Student: What is the target, and where does the binder sit?

Tutor: It is a protein from Eggerthia catenaformis containing the N-terminal domain of a type I restriction enzyme R protein. The site is a largely helical surface with an adjoining loop.

Student: The target sequence is MINEKKDLEDIIGLSLDKLYEKDIYLIKAGENIKKPINADVLHNSERSIVHMFAYYFEELYKEKYKDHNLNIDVEYNRNLYDIKRLGEDCIIPDFIFHERGKNKNNILVIEFKTWWNSEQAEDKEKIKKLCEEKEYQYQYGASIIFGKSREEVDIKWYPFDE

The starting design, a 66-residue minibinder, is MTNEEREALVERIAERLKERFGKDLDFDQLKAAANMAYVDLLGESEEKIFEKALKYAAAIVESLNQ

Predicted complex (target, then binder):
């Protein structure tokens, strides 16, 4: 059963390795997109990167562990009308690793940024709430900034103490 | 969808984008536009994804010209 920080660190690291090896073109495309006219393109570039990270994370989880009770869910915000129905105190994390339908197995929450859009204050507050509030209580939380290269990826683990 | 199937889809769409954007974008940029459209429209038809990829490719070209 994957629920130790070291196991999560290993899978995150291997997922990043695969992302930067196989899909570096996604990273490079974001570098060339200029603000502000192309905000939608920058947002979808980030979503594309996060999607591939989550794909590799799930692939490695299923390969290494035979019990697949845990699920990866990424940003549910594909329709703004759904957000309005949940709008009060609604927290929509970028990435969660959890058992769907249960609050007892909320294992990992991650908020992502890219190096070209790296403000983390709201992300850190969101992660704090998800880890500390009774109805969520994620065991682990991380704030990740994708860098221009694998070596420049920044990972900060909750609790944040800078 | 397997990652191999996604890679094939992305490459097919990038090849189609090349006809219109090949003078402005390299193949990696075309693949990025295709993958953004794929992720944006998960589960939709290849034609719908291609139509969205045209928009992303055009936006990338516009970004480079600024």
């Amino acid at each position: 059963m994957i629920n130790e920080k070291k196991d999560l660190e290993d899978i995150i690291g291997l997922s990043l390795d695969k992302l930067y090896e196989k899909d570096i073109y996604l990273i490079k495309a974001g570098e060339n997109i200029k603000k502000p006219i192309n905000a939608d393109v920058l947002h979808n570039s980030e979503r594309s990167i996060v999607h591939m990270f989550a794909y590799y994370f799930e692939e490695l989880y299923k390969e290494k562990y035979k019990d697949h009770n845990l699920n990866i869910d990424v940003e549910y915000n594909r329709n703004l009308y759904d957000i309005k129905r949940l709008g009060e105190d609604c927290i929509i994390p970028d990435f969660i690793f959890h058992e769907r339908g249960k609050n007892k197995n909320n294992i990992l929450v991650i908020e992502f940024k890219t190096w070209w859009n790296s403000e983390q204050a709201e992300d850190k507050e969101k992660i704090k709430k998800l880890c500390e509030e009774k109805e969520y209580q994620y065991q682990y939380g991380a704030s990740i900034i994708f860098g221009k290269s694998r070596e420049e990826v920044d990972i900060k683990w909750y609790p944040f103490d800078e | 969808m397997t990652n191999e199937e996604r890679e094939a889809l992305v490459e097919r769409i990038a090849e189609r984008l090349k006809e219109r954007f090949g003078k402005d974008l390299d193949f990696d940029q075309l693949k990025a536009a295709a993958n953004m459209a794929y992720v944006d429209l998960l589960g939709e038809s290849e034609e719908k994804i291609f139509e969205k990829a045209l928009k992303y490719a055009a936006a990338i070209v516009e970004s480079l010209n600024q």

How do they meet?

Tutor: The binder's first helix reaches target D23, Y25 and Y55, its second lies across target Y25, L26, S48 and H51, and its third meets target N32, V41 and N44. All structures and binding changes here are computed, not measured. Each step is compared with the reference, the best design so far.

Student: What happens with the binder substitutions R6A and N35L?

Tutor: They are predicted to impair binding. Alanine in helix 1 gives up arginine's salt bridge to target D23 and hydrogen bond to Y25. Leucine in helix 2 touches more of the target but cannot hydrogen bond to its S48. Either loss could matter, and the starting design remains the reference.

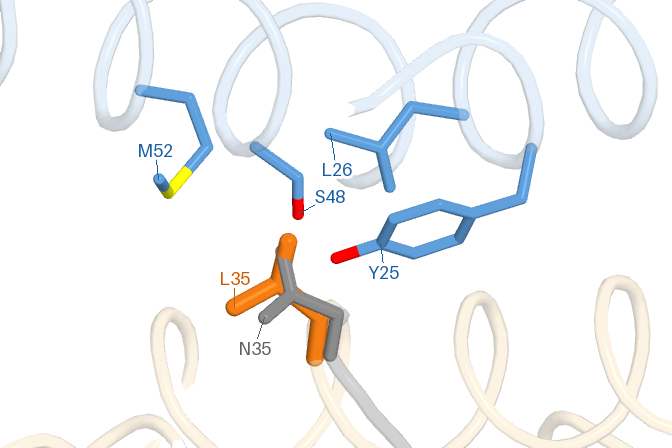
N35L is shown with the old side chain in gray, the new in orange, and target Y25, L26, S48 and M52 in blue. Here and below, any dashes link polar atoms that lie close in one sampled model; the discussion ignores those that don't recur across predictions.

Student: What about A59E and L64R in helix 3?

Tutor: That pair is computed to be unfavorable. Glutamate rests against target V41, a poor partner for a charge, while arginine gives up leucine's packing on target N32.

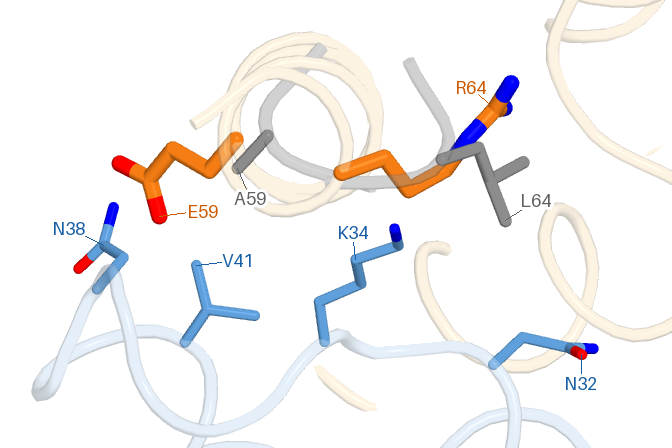
A59E and L64R appear with target N32, K34, N38 and V41.

Student: And D28W with I60F?

Tutor: This is a predicted gain and becomes the reference. Aspartate packed only against target Y25, whereas tryptophan also covers I24 and K28. Isoleucine hardly reached target I33, while phenylalanine settles against A29 and V41. Both rings plausibly bury more nonpolar surface, though their contributions cannot be separated.

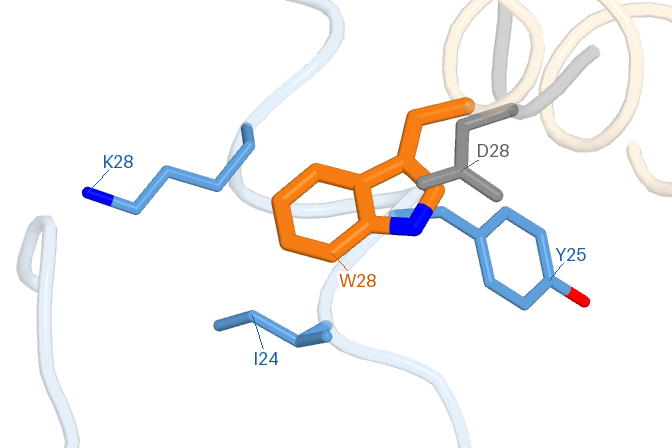
D28W is drawn beside target I24, Y25 and K28.

Student: How does N35L fare alongside L64H?

Tutor: There is a predicted loss. Histidine keeps the contact with target N32, but leucine again forfeits the hydrogen bond to target S48. Binder R6 also loses its bond to target Y25.

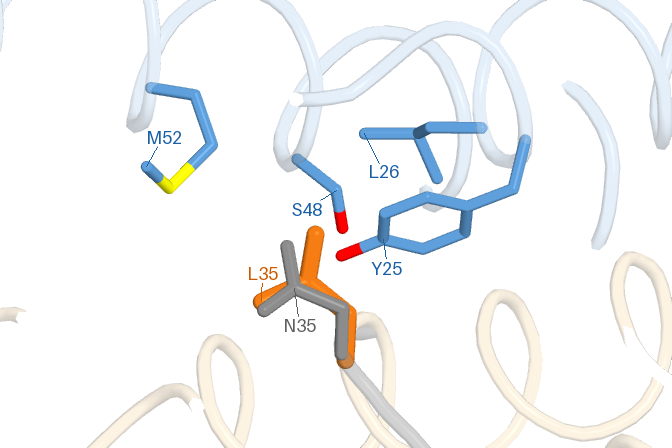
N35L appears with target Y25, L26, S48 and M52.

Student: What do N3D and D40Y do?

Tutor: Predicted binding is about unchanged, so the reference stays. In helix 1, aspartate trades hydrogen bonds to target Y55 and Y56 for a salt bridge to K22, perhaps an even exchange. Binder position 40 only grazes target N44 and R47 with either side chain.

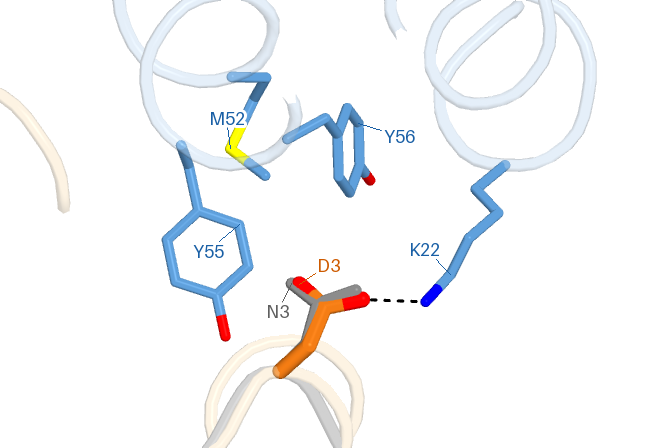
N3D is shown near target K22, Y55 and Y56.

Student: And L64Y with Q66E?

Tutor: They are computed to be unfavorable. Tyrosine still meets target N32, and the terminal glutamate gains a salt bridge to target K35. However, binder W28 loses target I24 and binder F60 loses target A29, which may outweigh an exposed charge pair.

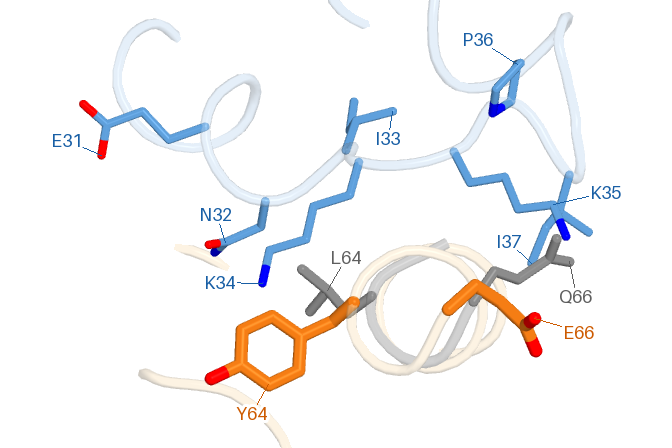
L64Y and Q66E appear along target N32 through I37.

Student: What comes of K31I and N35F in helix 2?

Tutor: A large predicted loss, with no reliable binding arrangement to inspect. In the reference, lysine lies against target Y25 and asparagine hydrogen bonds to target S48. Phenylalanine cannot make that bond, but the cause remains uncertain.

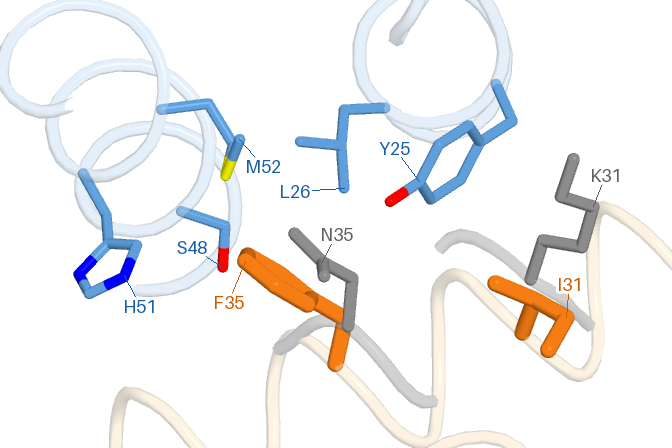
N35F and K31I are drawn with target Y25, L26, S48 and M52.

Student: Suppose N35F comes with F60Y instead?

Tutor: This is predicted to impair binding. Phenylalanine packs against target L26, S48, H51 and M52 without the hydrogen bond, and binder R6 loses its polar links. Tyrosine bonds to the backbone of target A29 but leaves V41. Extra packing at binder 35 does not appear to compensate.

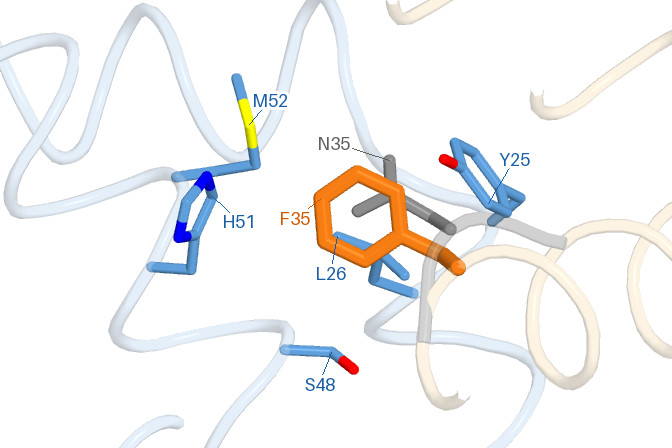
N35F is shown among target L26, S48, H51 and M52.

Student: What about R6I and N35H?

Tutor: They are predicted to improve binding, and both are carried forward. Histidine keeps the hydrogen bond to target S48 and adds packing on M52, a combination leucine and phenylalanine cannot offer. Binder M36 gains a backbone hydrogen bond to that serine too. Isoleucine retains only arginine's contact with target M52, so the salt bridge to D23 seems dispensable here.

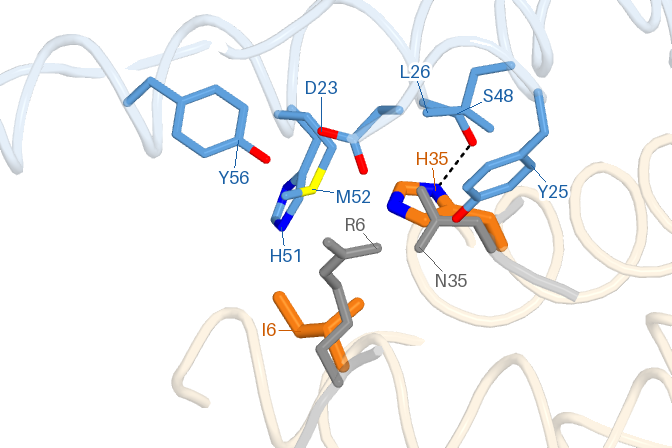
N35H and R6I appear with target D23, Y25, S48 and M52.

Student: And E7S with K31I?

Tutor: That step is computed to be strongly unfavorable, and the complex cannot be modelled with confidence. Binder E7 had no lasting target contact, while K31 lay against target Y25. Since K31I features in both large drops, it is the likelier cause.

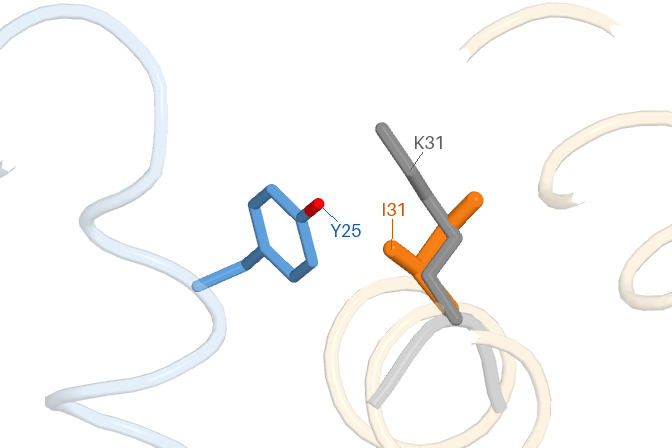
K31I is drawn beside target Y25.

Student: How do N3R and Y56F fare?

Tutor: They give a predicted gain and the new reference. Asparagine touched only target Y55. Arginine keeps that contact, forms a salt bridge with target D23, and hydrogen bonds to Y56 and the K22 backbone. In helix 3, phenylalanine drops tyrosine's hydrogen bond to target N44 but packs against D40 and N44. Arginine's reach and charge are a plausible explanation, though it is not tested alone.

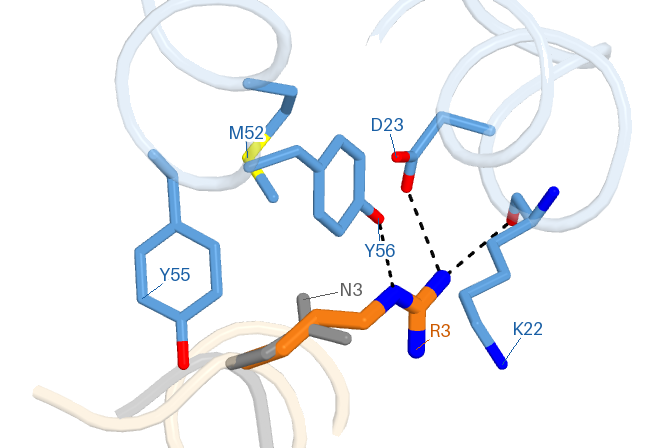
N3R is shown with target K22, D23, Y55 and Y56.

Student: What happens with R3I and K31L?

Tutor: They are predicted to impair binding severely, leaving no trustworthy placement. Isoleucine cannot reproduce arginine's polar network around target D23, and another purely nonpolar residue replaces the lysine beside target Y25. Either could be responsible.

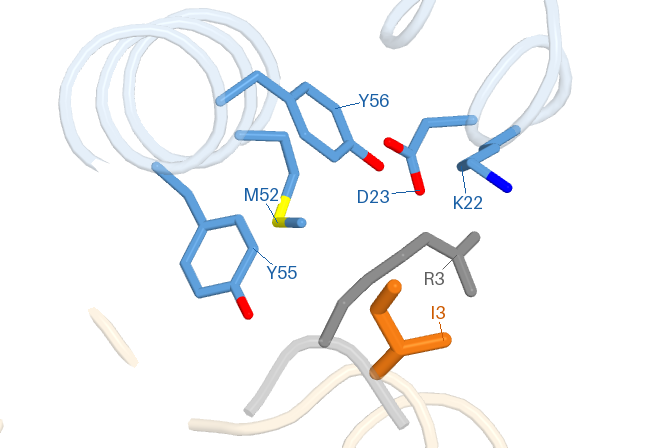
R3I, overlaid on the earlier design's pose, appears near target K22, D23 and Y55.

Student: And K31N with L64A?

Tutor: The predicted effect is roughly neutral, and neither is kept. Asparagine still packs on target Y25, suggesting that binder 31 can do without its charge if it stays polar. Alanine gives up leucine's contacts with target N32 and I33 at no evident net cost.

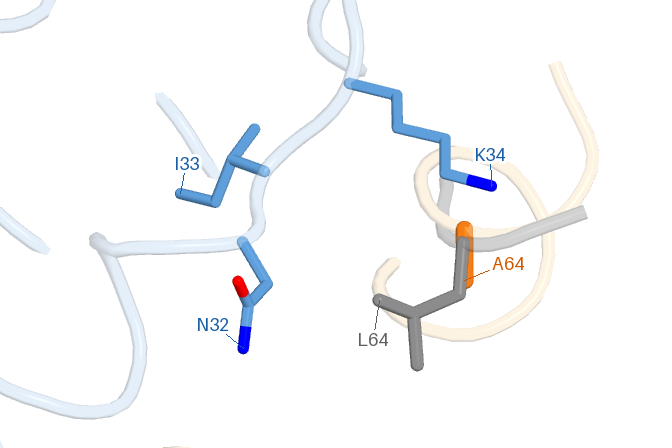
L64A is drawn with target N32, I33 and K34.

Student: What about F56M and E62P?

Tutor: The result is a predicted loss. Methionine keeps target N44 and exchanges D40 for V41. Binder E62 only brushed target N38, but proline may distort helix 3, which would fit the lost backbone hydrogen bond between binder S63 and target K34.

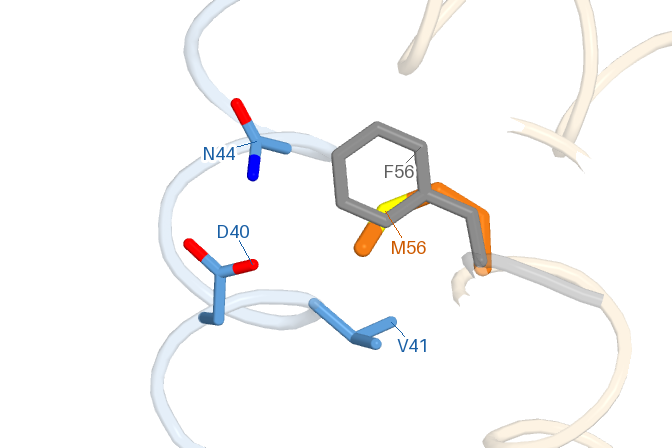
F56M appears beside target D40, V41 and N44.

Student: What do V10Y and M36T do?

Tutor: They are computed to be highly unfavorable, and the binder's position becomes uncertain. Valine in helix 1 scarcely reached target Y25, while methionine in helix 2 lay across target N44 and S45. Tyrosine might crowd its neighbors, or the shorter threonine might leave a gap.

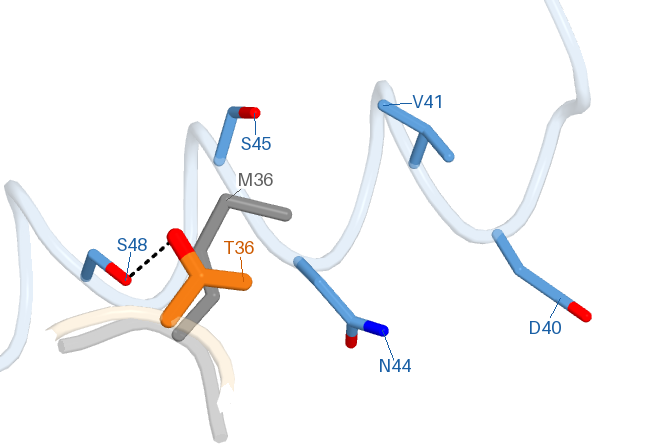
M36T is shown with target N44, S45 and S48.

Student: And R3D with V39Y?

Tutor: A large loss is predicted. Aspartate keeps only packing on target Y55 from arginine's network. Valine in helix 2 fitted among target R47, H51 and Y76, but tyrosine touches only H51, which binder Y38 and L42 no longer reach. The larger ring may fit poorly. Aspartate looked tolerable earlier, but there it replaced asparagine, which had less to lose.

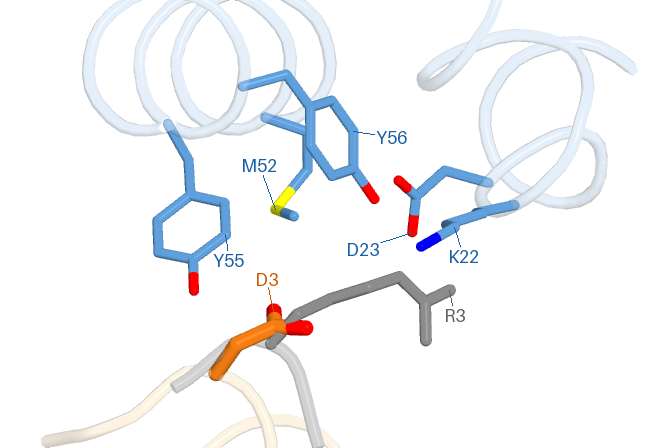
R3D appears near target K22, D23, Y55 and Y56.

Student: How about R3E and L64K?

Tutor: These are predicted to impair binding. Glutamate keeps contact with target Y55 and Y56 but puts a negative charge beside D23, probably turning attraction into repulsion. Lysine also loses leucine's packing on target N32 and I33.

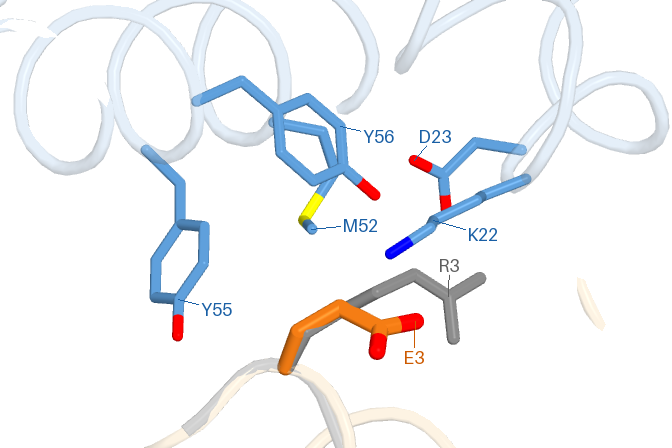
R3E is drawn with target D23, Y55 and Y56.

Student: And L64F with Q66K?

Tutor: Computed binding hardly changes, so the reference stands. Phenylalanine covers target N32 and I33 as leucine did, and lysine meets target K34 as glutamine did.

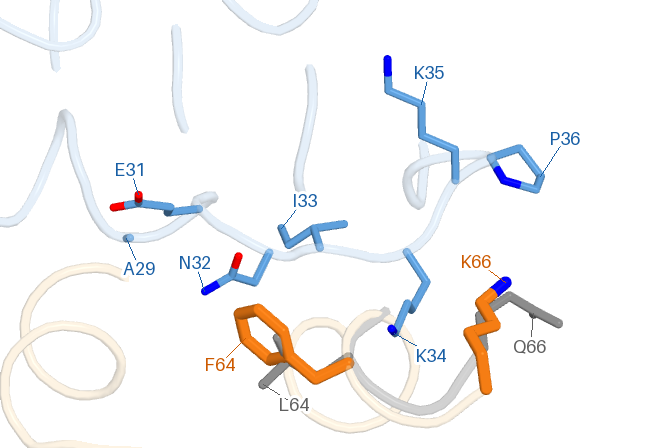
L64F and Q66K are shown beside target N32, I33 and K34.

Student: What about F60Y and S63E?

Tutor: No real change is predicted, and neither is adopted. Tyrosine preserves the packing on target A29 and I33. Glutamate replaces serine's backbone bond to target K34 with bonds to the I37 and N38 backbone and broader loop contact. Binder L64 loses its packing, perhaps offsetting this.

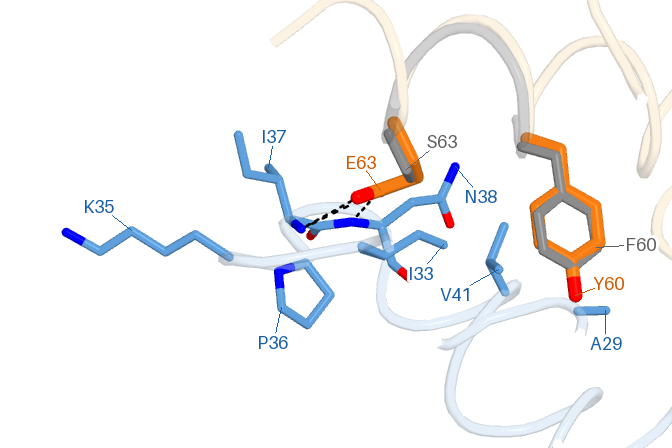
S63E and F60Y appear with target A29, I33, I37 and N38.

Student: Which design is best overall?

Tutor: It carries N3R, R6I, D28W, N35H, Y56F and I60F, a large predicted gain over the start, with a confidently modelled interface. Its sequence is MTREEIEALVERIAERLKERFGKDLDFWQLKAAAHMAYVDLLGESEEKIFEKALKFAAAFVESLNQ

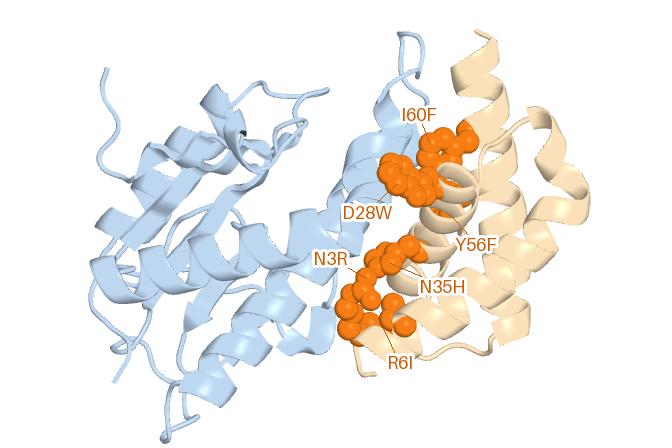
The whole final complex shows the target in pale blue, the binder in pale orange, and the changed side chains as orange spheres.

Student: So what does this target want from a binder?

Tutor: The predictions favor arginine at binder 3, reaching target D23, K22, Y55 and Y56, and histidine at binder 35, which both packs on target L26 and M52 and hydrogen bonds to S48. They favor aromatic rings at binder 28, over target I24 and Y25, and at binder 60, against target A29 and I33. Binder 31 seems to need a polar side chain beside target Y25. Binder M36, V39 and F56 are worth retaining against the target surface from D40 to H51.

The predictions argue against replacing binder R3 with an acid or isoleucine, against leucine or isoleucine at 31, leucine or phenylalanine at 35, a positive charge at 64, and proline in helix 3. Extra contacts near the binder's C-terminus bring no computed benefit. Because substitutions come in pairs, each single-position preference remains an inference.